Side-chain substitutions in a nanobody modelled against sulredoxin

The nanobody covers a surface of Methanomassiliicoccales sulredoxin made up of short strands, adjoining loops and small helical segments. A leucine and a proline form a hydrophobic patch there, surrounded by glutamates, basic residues and glycines that leave the backbone accessible. All structures and outcomes described here are computed rather than measured, with effects on binding inferred from the interfaces of predicted complexes.

Target sequence: MVKTVVCLTSEVLPGSMRSVEVIGRSVLVVNVEGTFYAIDGICSHGLADLSRGKLEGHILQCPRHEARFDVRNGKVLSGPVAIEGRAWDLRTYPVFVEKGCLTVDV

Starting binder sequence: EVQLVESGGGVVQPGGSLRLSCAASGFTISSFNLYWYRQAAGIERELIASITTGGSTYYVDSVKGRFTISRDNSENTMYLQMNSLRAEDTGLYYCTALRFGTSGARLGDPTLYWGQGTLVTVSS

This is the structural model for those sequences.
């Protein structure tokens, strides 16, 4: 496990997300109404960049085939539309806020 | 051309109320998260409130319970209702917008949608 400072809290506004790379792994940092979460940055279905998805509250919709995830726990809420296949739960990572910095434990 | 125009600032006594407006033109706010910032003299601009496309809100502790952010997509306008105003609320208030689904927390790009600012002075 590697604990890495990935950005400032001011760099991820409420309702928005930021893709970061930690030890070669794409990680998505998400701000849900002032609370930060970290999940895999690549959609489990189609390898889409989840930072380009639609975030409303804690629900993230993948931009490519609209699989939906709960960012607080990584759980798949619904699978992709319009094509075969399925999505599976995303990995989550511990997030820490220290002196305005965001740290993720990968 | 894309514009955000703040209005509603003014001089008010402590304990008073003001309602700020942020009117957008050149784009529709329905696809944007919206934010209010304030800047007191000699201090960096600080985020104070936000509202997402779906209506989820966030407030910093210093304004929570006193300020209410809202949006009216049909009027292409966001509002900030400010109640129980204090001297520390004095400052220049700005609105900005960030397209949903963007990694728009990137530093250096909030000026694309900054307004001109409206001055709020709370003095006895």

Numbering is sequential along each chain and follows no antibody scheme. In the starting model, binder Tyr35, Leu47 and Tyr58 gather around target Pro14, and binder Asn33 hydrogen bonds to the backbone of target Gly15. CDR2 makes hydrogen bonds to target Glu33 and Glu56, while Phe100 of CDR3 rests on target Lys54. Each candidate is made from, and compared with, the best design so far, called the parent sequence. Substitutions are always in the binder.

The first candidate changes Ser56 to Leu in CDR2, where the serine hydrogen bonds to target Glu33. The predicted outcome for binding is an improvement. Leu56 lies against target Glu56, suggesting that covering the aliphatic part of a glutamate is worth more here than a polar bond competing with water. Leu56 enters the parent sequence.

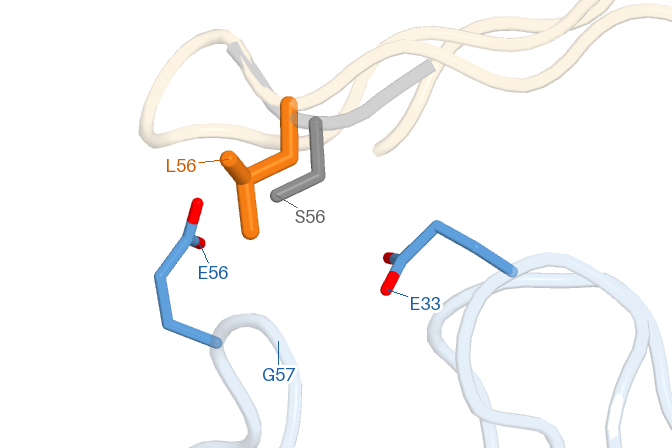
Ser56 to Leu beside target Glu33, Glu56 and Gly57, with the old side chain gray, the new one orange and target residues blue. Throughout, dashed lines are the polar contacts of just the one model drawn; the text counts only contacts that most of the models share.

Thr52 to Val and Gly55 to His are combined in CDR2. Thr52 hydrogen bonds to target Glu56, which Gly55 only grazes. Introducing the pair is predicted to lower binding sharply, and no reliable complex emerges. Valine lacks the threonine hydroxyl and histidine may strain or crowd the turn, so either could be responsible.

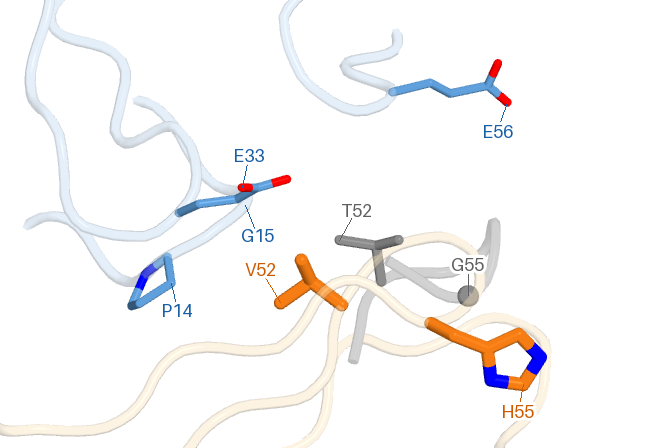
Thr52 to Val and Gly55 to His, with target Pro14, Gly15, Glu33 and Glu56.

The next candidate returns Leu56 to Ser and changes Ser103 to Thr in CDR3. Leu56 contacts target Glu56, and Ser103 hydrogen bonds to the backbone of target Ser19. The modelled binding outlook is negative. Ser56 regains its bond to target Glu33, while Thr103 exchanges the backbone bond for contact with target Ser51. The cost cannot be assigned to either substitution alone.

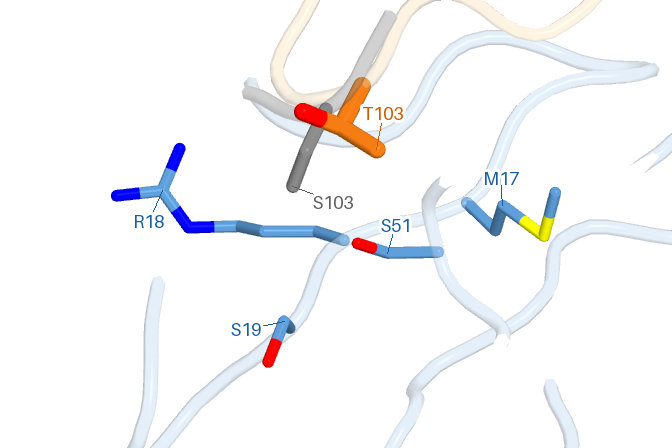
Ser103 to Thr, with target Met17, Arg18, Ser19 and Ser51.

Tyr35 to Trp alters a CDR1 residue that lies against target Leu13 and Pro14 and hydrogen bonds to the Pro14 backbone. The computed outcome is a large decline in binding. The binder can no longer be placed with confidence, probably because the bulkier indole cannot reproduce the combined fit of the tyrosine ring and hydroxyl.

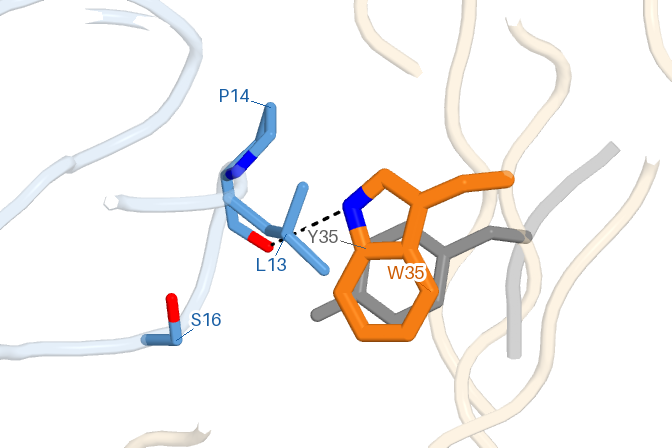
Tyr35 to Trp, with target Leu13, Pro14 and Ser16.

Tyr58 to Phe in CDR2 is paired with Arg106 to Ile in CDR3. Tyr58 covers target Pro14, Glu33 and Gly34, while Arg106 forms a salt bridge with target Glu11, close to the like charge of target Arg18. These changes are expected to weaken binding. Phe58 keeps the ring contacts, but Ile106 finds no lasting partner, and binder Tyr35 loses its packing against target Pro14. The missing salt bridge is a plausible cause, though it is not tested separately.

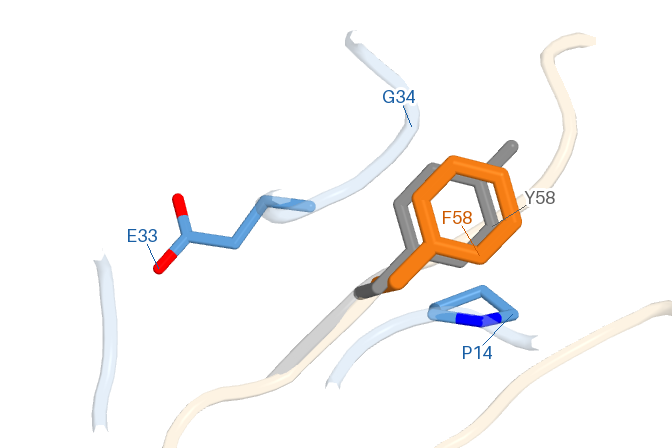
Tyr58 to Phe, with target Pro14, Glu33 and Gly34.

Ala105 to Arg replaces a CDR3 methyl group that sits against target Leu13. The predicted binding outlook is strongly negative, with no dependable arrangement of the complex. A long, charged side chain probably suits this small hydrophobic contact poorly, and nearby target Arg18 may repel it.

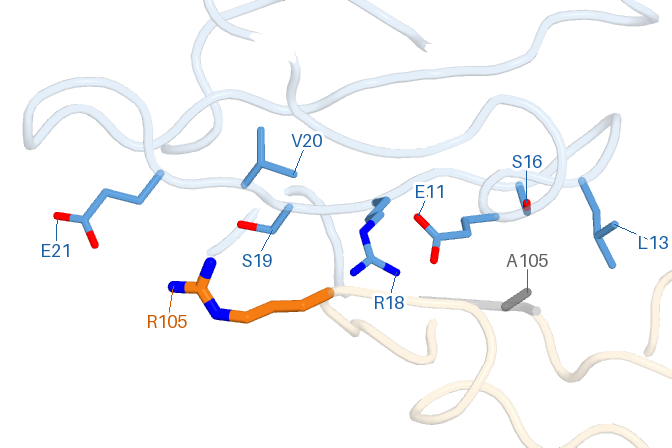
Ala105 to Arg, laid onto the parent pose, with target residues including Glu11, Leu13, Arg18 and Glu21.

Ala105 to Lys changes the same contact with target Leu13. The modelled outcome for binding is a decline. A complex is still obtained, but Lys105 makes no persistent contact with the target. Together with the arginine result, this suggests that a compact nonpolar group serves better than a long cation, and Ala105 stays.

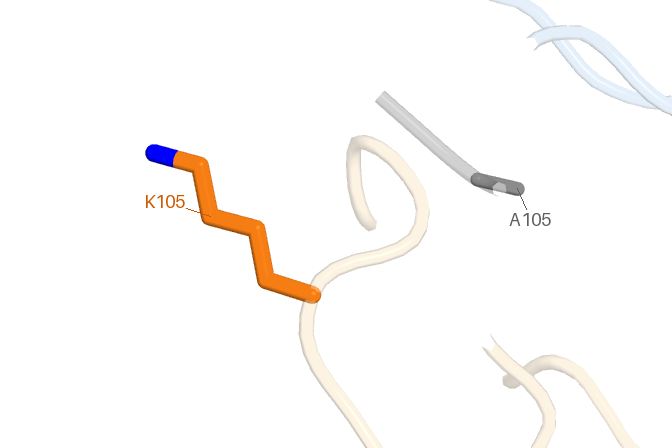
Ala105 to Lys, with the parent binder laid onto the new pose and no target residue close enough to draw.

Phe32 to Tyr adds a hydroxyl to a CDR1 residue that has no consistent contact with the target. Introducing it is predicted to leave binding about the same. Tyr32 is equally uninvolved, which probably explains the indifference, and the parent sequence keeps Phe32.

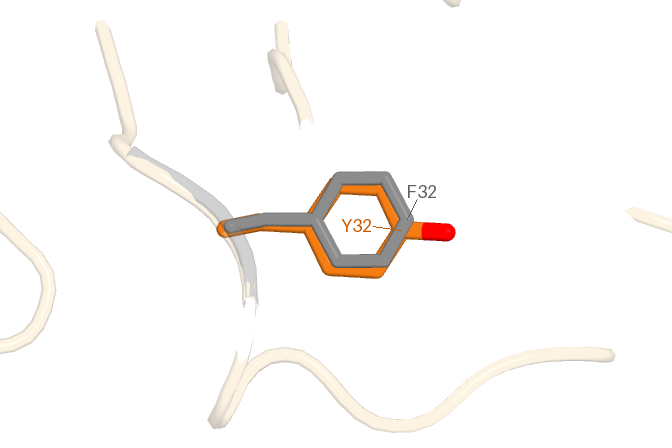
Phe32 to Tyr, with no target residue close enough to draw.

Gly101 to Gln adds a side chain where CDR3 brushes target Ser51, Arg52 and Gly53. The computed binding outlook is strongly negative, and the binder's placement becomes uncertain. The loop may pass too close to the target to admit a side chain, or may need a backbone shape that favors glycine.

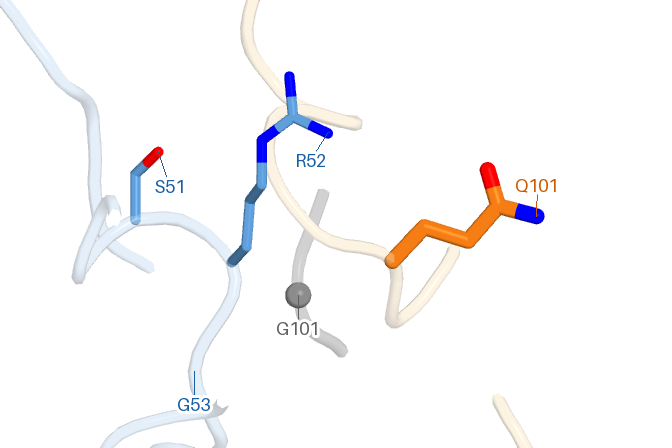
Gly101 to Gln, with target Ser51, Arg52 and Gly53.

Phe100 to Trp enlarges the CDR3 ring that rests on target Lys54. The predicted result is an improvement in binding. Trp100 keeps that contact and extends over target Gly53. The broader ring likely covers more of the surface offered by the lysine's methylene groups and the glycine backbone. Trp100 joins Leu56 in the parent sequence.

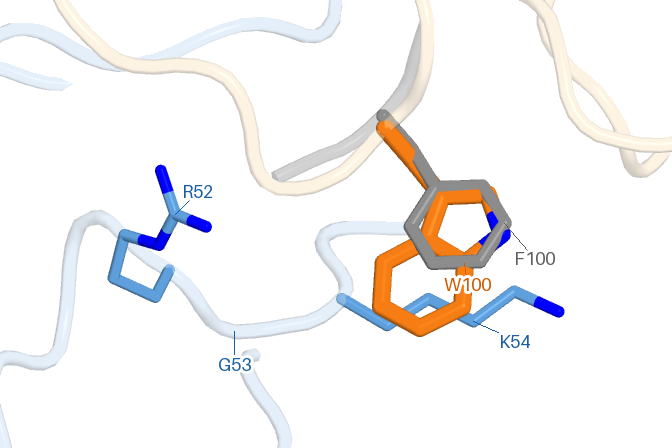
Phe100 to Trp, with target Arg52, Gly53 and Lys54.

Thr111 to Gly removes a CDR3 side chain with no regular partner on the target. This is expected to leave binding essentially intact. Gly111 also stays out of contact, consistent with a position that contributes little to the interface, and the substitution is not carried forward.

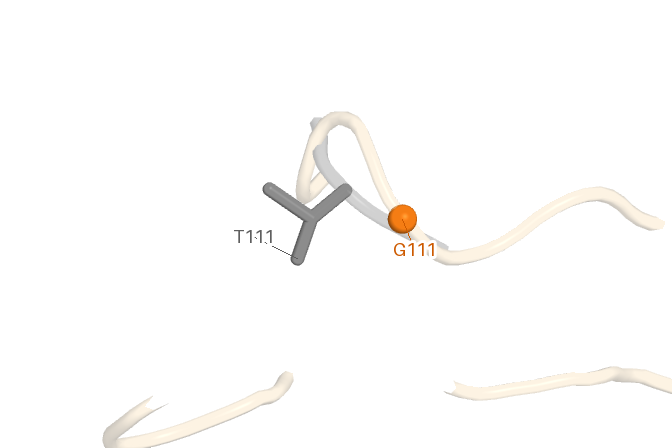
Thr111 to Gly, with no target residue near enough to be shown.

Thr53 to Phe in CDR2 comes together with Gly104 to Ser in CDR3. Thr53 hydrogen bonds to target Glu56, and Gly104 skims target Glu11, Met17 and Arg18. The modelled binding outlook is positive. Phe53 lies along target Lys54, Leu55 and Glu56, and Ser104 forms a backbone-to-backbone hydrogen bond with target Met17, although binder Ser103 loses its bond to target Ser19. The gain could come from aromatic coverage of the strand, from the backbone pairing or from both. The parent sequence takes both substitutions.

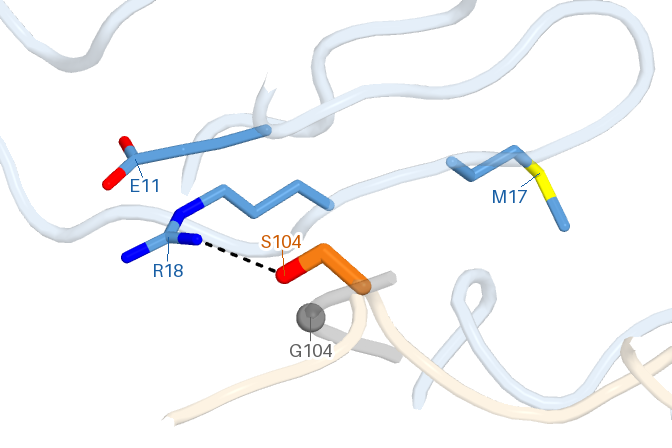
Gly104 to Ser, with target Glu11, Met17 and Arg18.

Leu56 to Ser and Ser104 to Gly restore the starting residues at those positions. Leu56 now touches target Glu33 as well as Glu56, and Ser104 pairs with the backbone of target Met17. The computed outcome is a decline in binding. Ser56 contacts target Glu33 and hydrogen bonds to target Glu56, while Gly104 keeps the Met17 bond and adds one to target Arg18. That backbone pairing therefore does not require serine. Reduced nonpolar coverage or a more flexible CDR3 may outweigh the added hydrogen bonds.

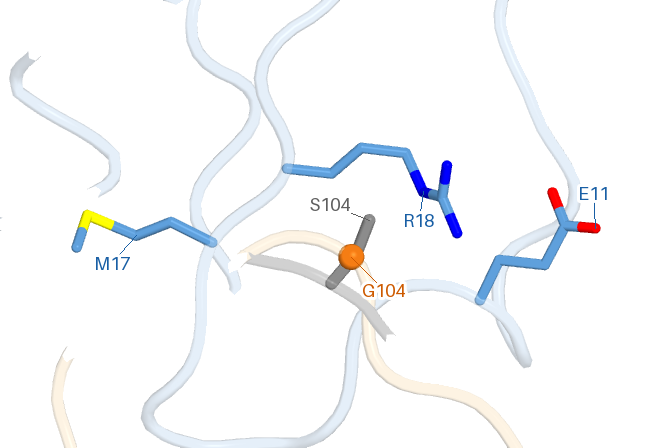
Ser104 to Gly, with target Glu11, Met17 and Arg18.

Leu56 to Ser is next combined with Trp100 to Gln. The leucine lies against target Glu33 and Glu56, and the tryptophan against target Gly53 and Lys54. Introducing both is predicted to lower binding greatly. Ser56 hydrogen bonds to target Glu56 and Gln100 to the backbone of target Leu55, while binder Phe53 loses its packing against target Glu56. Polar bonds appear to compensate poorly for the lost coverage.

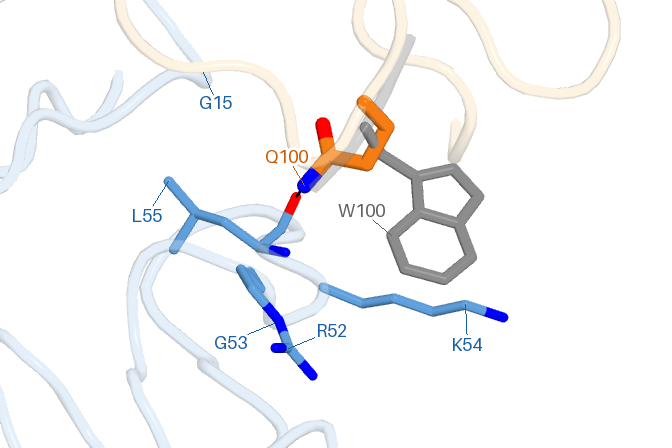
Trp100 to Gln, with target Gly15, Arg52, Gly53, Lys54 and Leu55.

Ser50 to Ile and Thr52 to Asn both lie in CDR2, where Ser50 touches target Pro14 and Thr52 hydrogen bonds to target Glu56. The predicted binding outlook is strongly negative, and no trustworthy complex is obtained. Isoleucine may crowd the proline, or asparagine may fail to reproduce the geometry of the threonine bond.

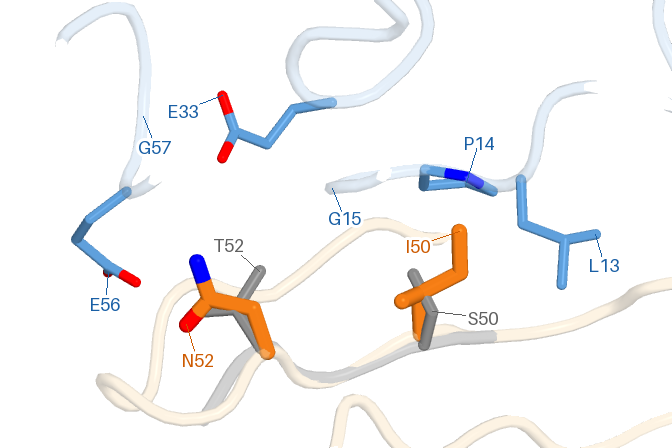
Ser50 to Ile and Thr52 to Asn, laid onto the parent pose, with target residues including Pro14, Gly15, Glu33 and Glu56.

Another candidate carries Leu56 to Ser and Trp100 to Ser, again changing the side chains over target Glu33 and Glu56 and over target Gly53 and Lys54. The modelled outcome for binding is a large decline. Ser56 touches target Glu33 and hydrogen bonds to target Glu56, but Ser100 has no stable contact. Losing both large hydrophobic side chains probably leaves much of this surface uncovered.

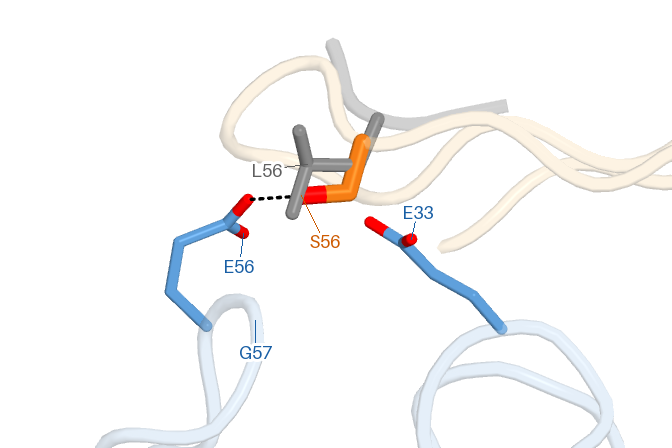
Leu56 to Ser, with target Glu33, Glu56 and Gly57.

Tyr35 to Arg replaces the residue that contacts target Leu13 and Pro14 and bonds to the Pro14 backbone. This substitution is expected to reduce binding severely, and the model settles on no convincing pose. Arginine, like tryptophan, can donate hydrogen bonds, so the position seems to depend on the particular shape and reach of tyrosine.

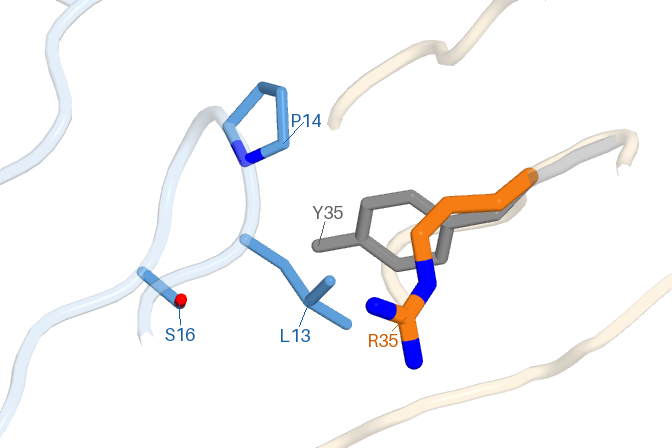
Tyr35 to Arg, laid onto the parent pose, with target Leu13, Pro14 and Ser16.

Trp100 to Gln is then made alone, replacing the indole over target Gly53 and Lys54. The computed binding outlook is negative. Gln100 again bonds to the backbone of target Leu55, while binder Phe53 loses its packing on that residue. Aromatic coverage thus appears more valuable than the hydrogen bond. The decline is smaller than when Leu56 to Ser accompanies this substitution, supporting a separate contribution from Leu56.

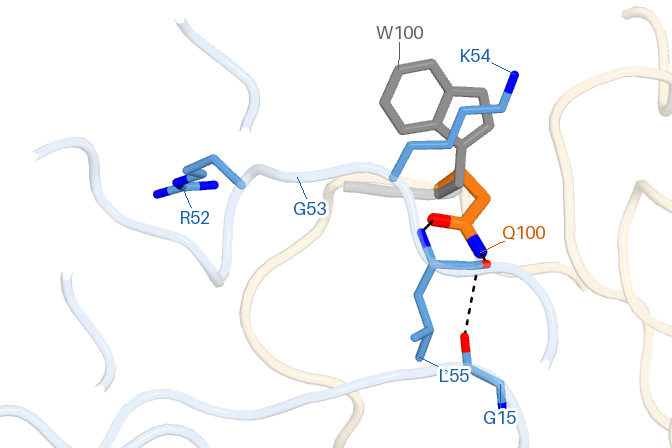
Trp100 to Gln, shown with target Gly15 and Arg52 through Leu55.

Gly101 to Ala adds a methyl group where CDR3 lightly meets target Ser51, Arg52 and Gly53. The predicted outcome is a large decline in binding. Ala101 retains only a glancing contact with target Arg52, a change too modest to explain the result by itself. Since glutamine also fares badly, tight clearance or a glycine-dependent loop conformation is a reasonable inference.

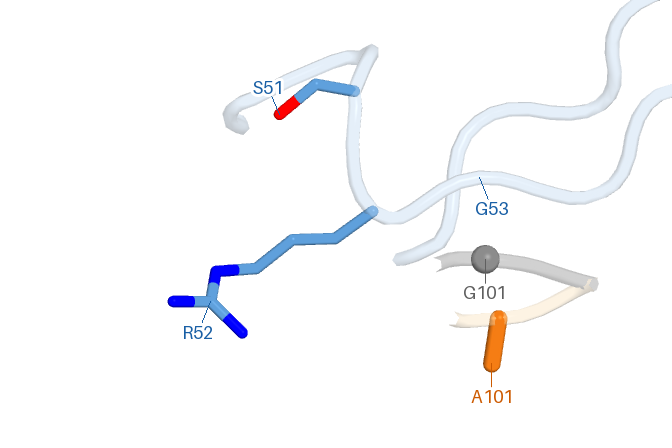
Gly101 to Ala, with target Ser51, Arg52 and Gly53.

The best design overall carries Thr53 to Phe, Ser56 to Leu, Phe100 to Trp and Gly104 to Ser. Its interface is modelled with confidence, and its predicted binding is far better than that of the starting nanobody.

Final binder sequence: EVQLVESGGGVVQPGGSLRLSCAASGFTISSFNLYWYRQAAGIERELIASITFGGLTYYVDSVKGRFTISRDNSENTMYLQMNSLRAEDTGLYYCTALRWGTSSARLGDPTLYWGQGTLVTVSS

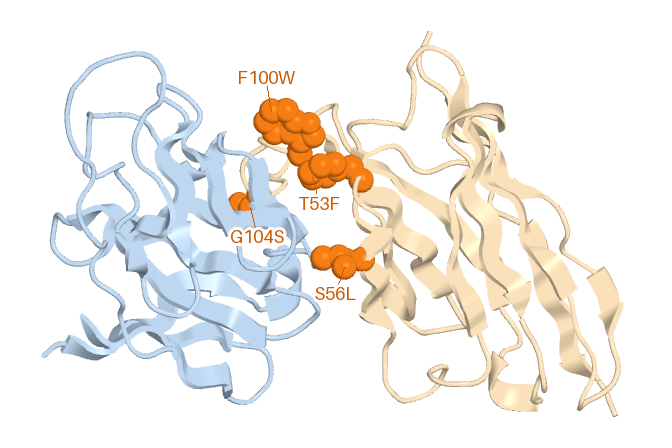
The whole final complex, with the target pale blue, the binder pale orange and side chains that differ from the start as orange spheres.

The predictions favor a binder that fits closely around target Leu13 and Pro14 and covers the stretch from target Gly53 to Glu56. At the first site, binder Tyr35 supplies both ring packing and a hydrogen bond to the backbone, accompanied by Leu47, Ser50 and Tyr58, with Asn33 bonding to target Gly15. At the second, the favored binder residues are a broad aromatic at position 100 and leucine at 56, with Thr52 and the Gly54 backbone providing polar partners for target Glu56. Binder Phe53, along the same stretch, and Ser104, paired with the backbone of target Met17, are supported as a combination.

The predictions argue against tryptophan or arginine at binder position 35, adding a side chain at Gly101, long cations at 105, and trading the packing at 56 or 100 for hydrogen bonds. Binder Ser50, Thr52, Gly55, Tyr58, Ser103 and Arg106 are prudently retained, although the evidence for each comes only from paired substitutions. The changes tried at binder positions 32 and 111, outside the contact surface, offer no predicted gain.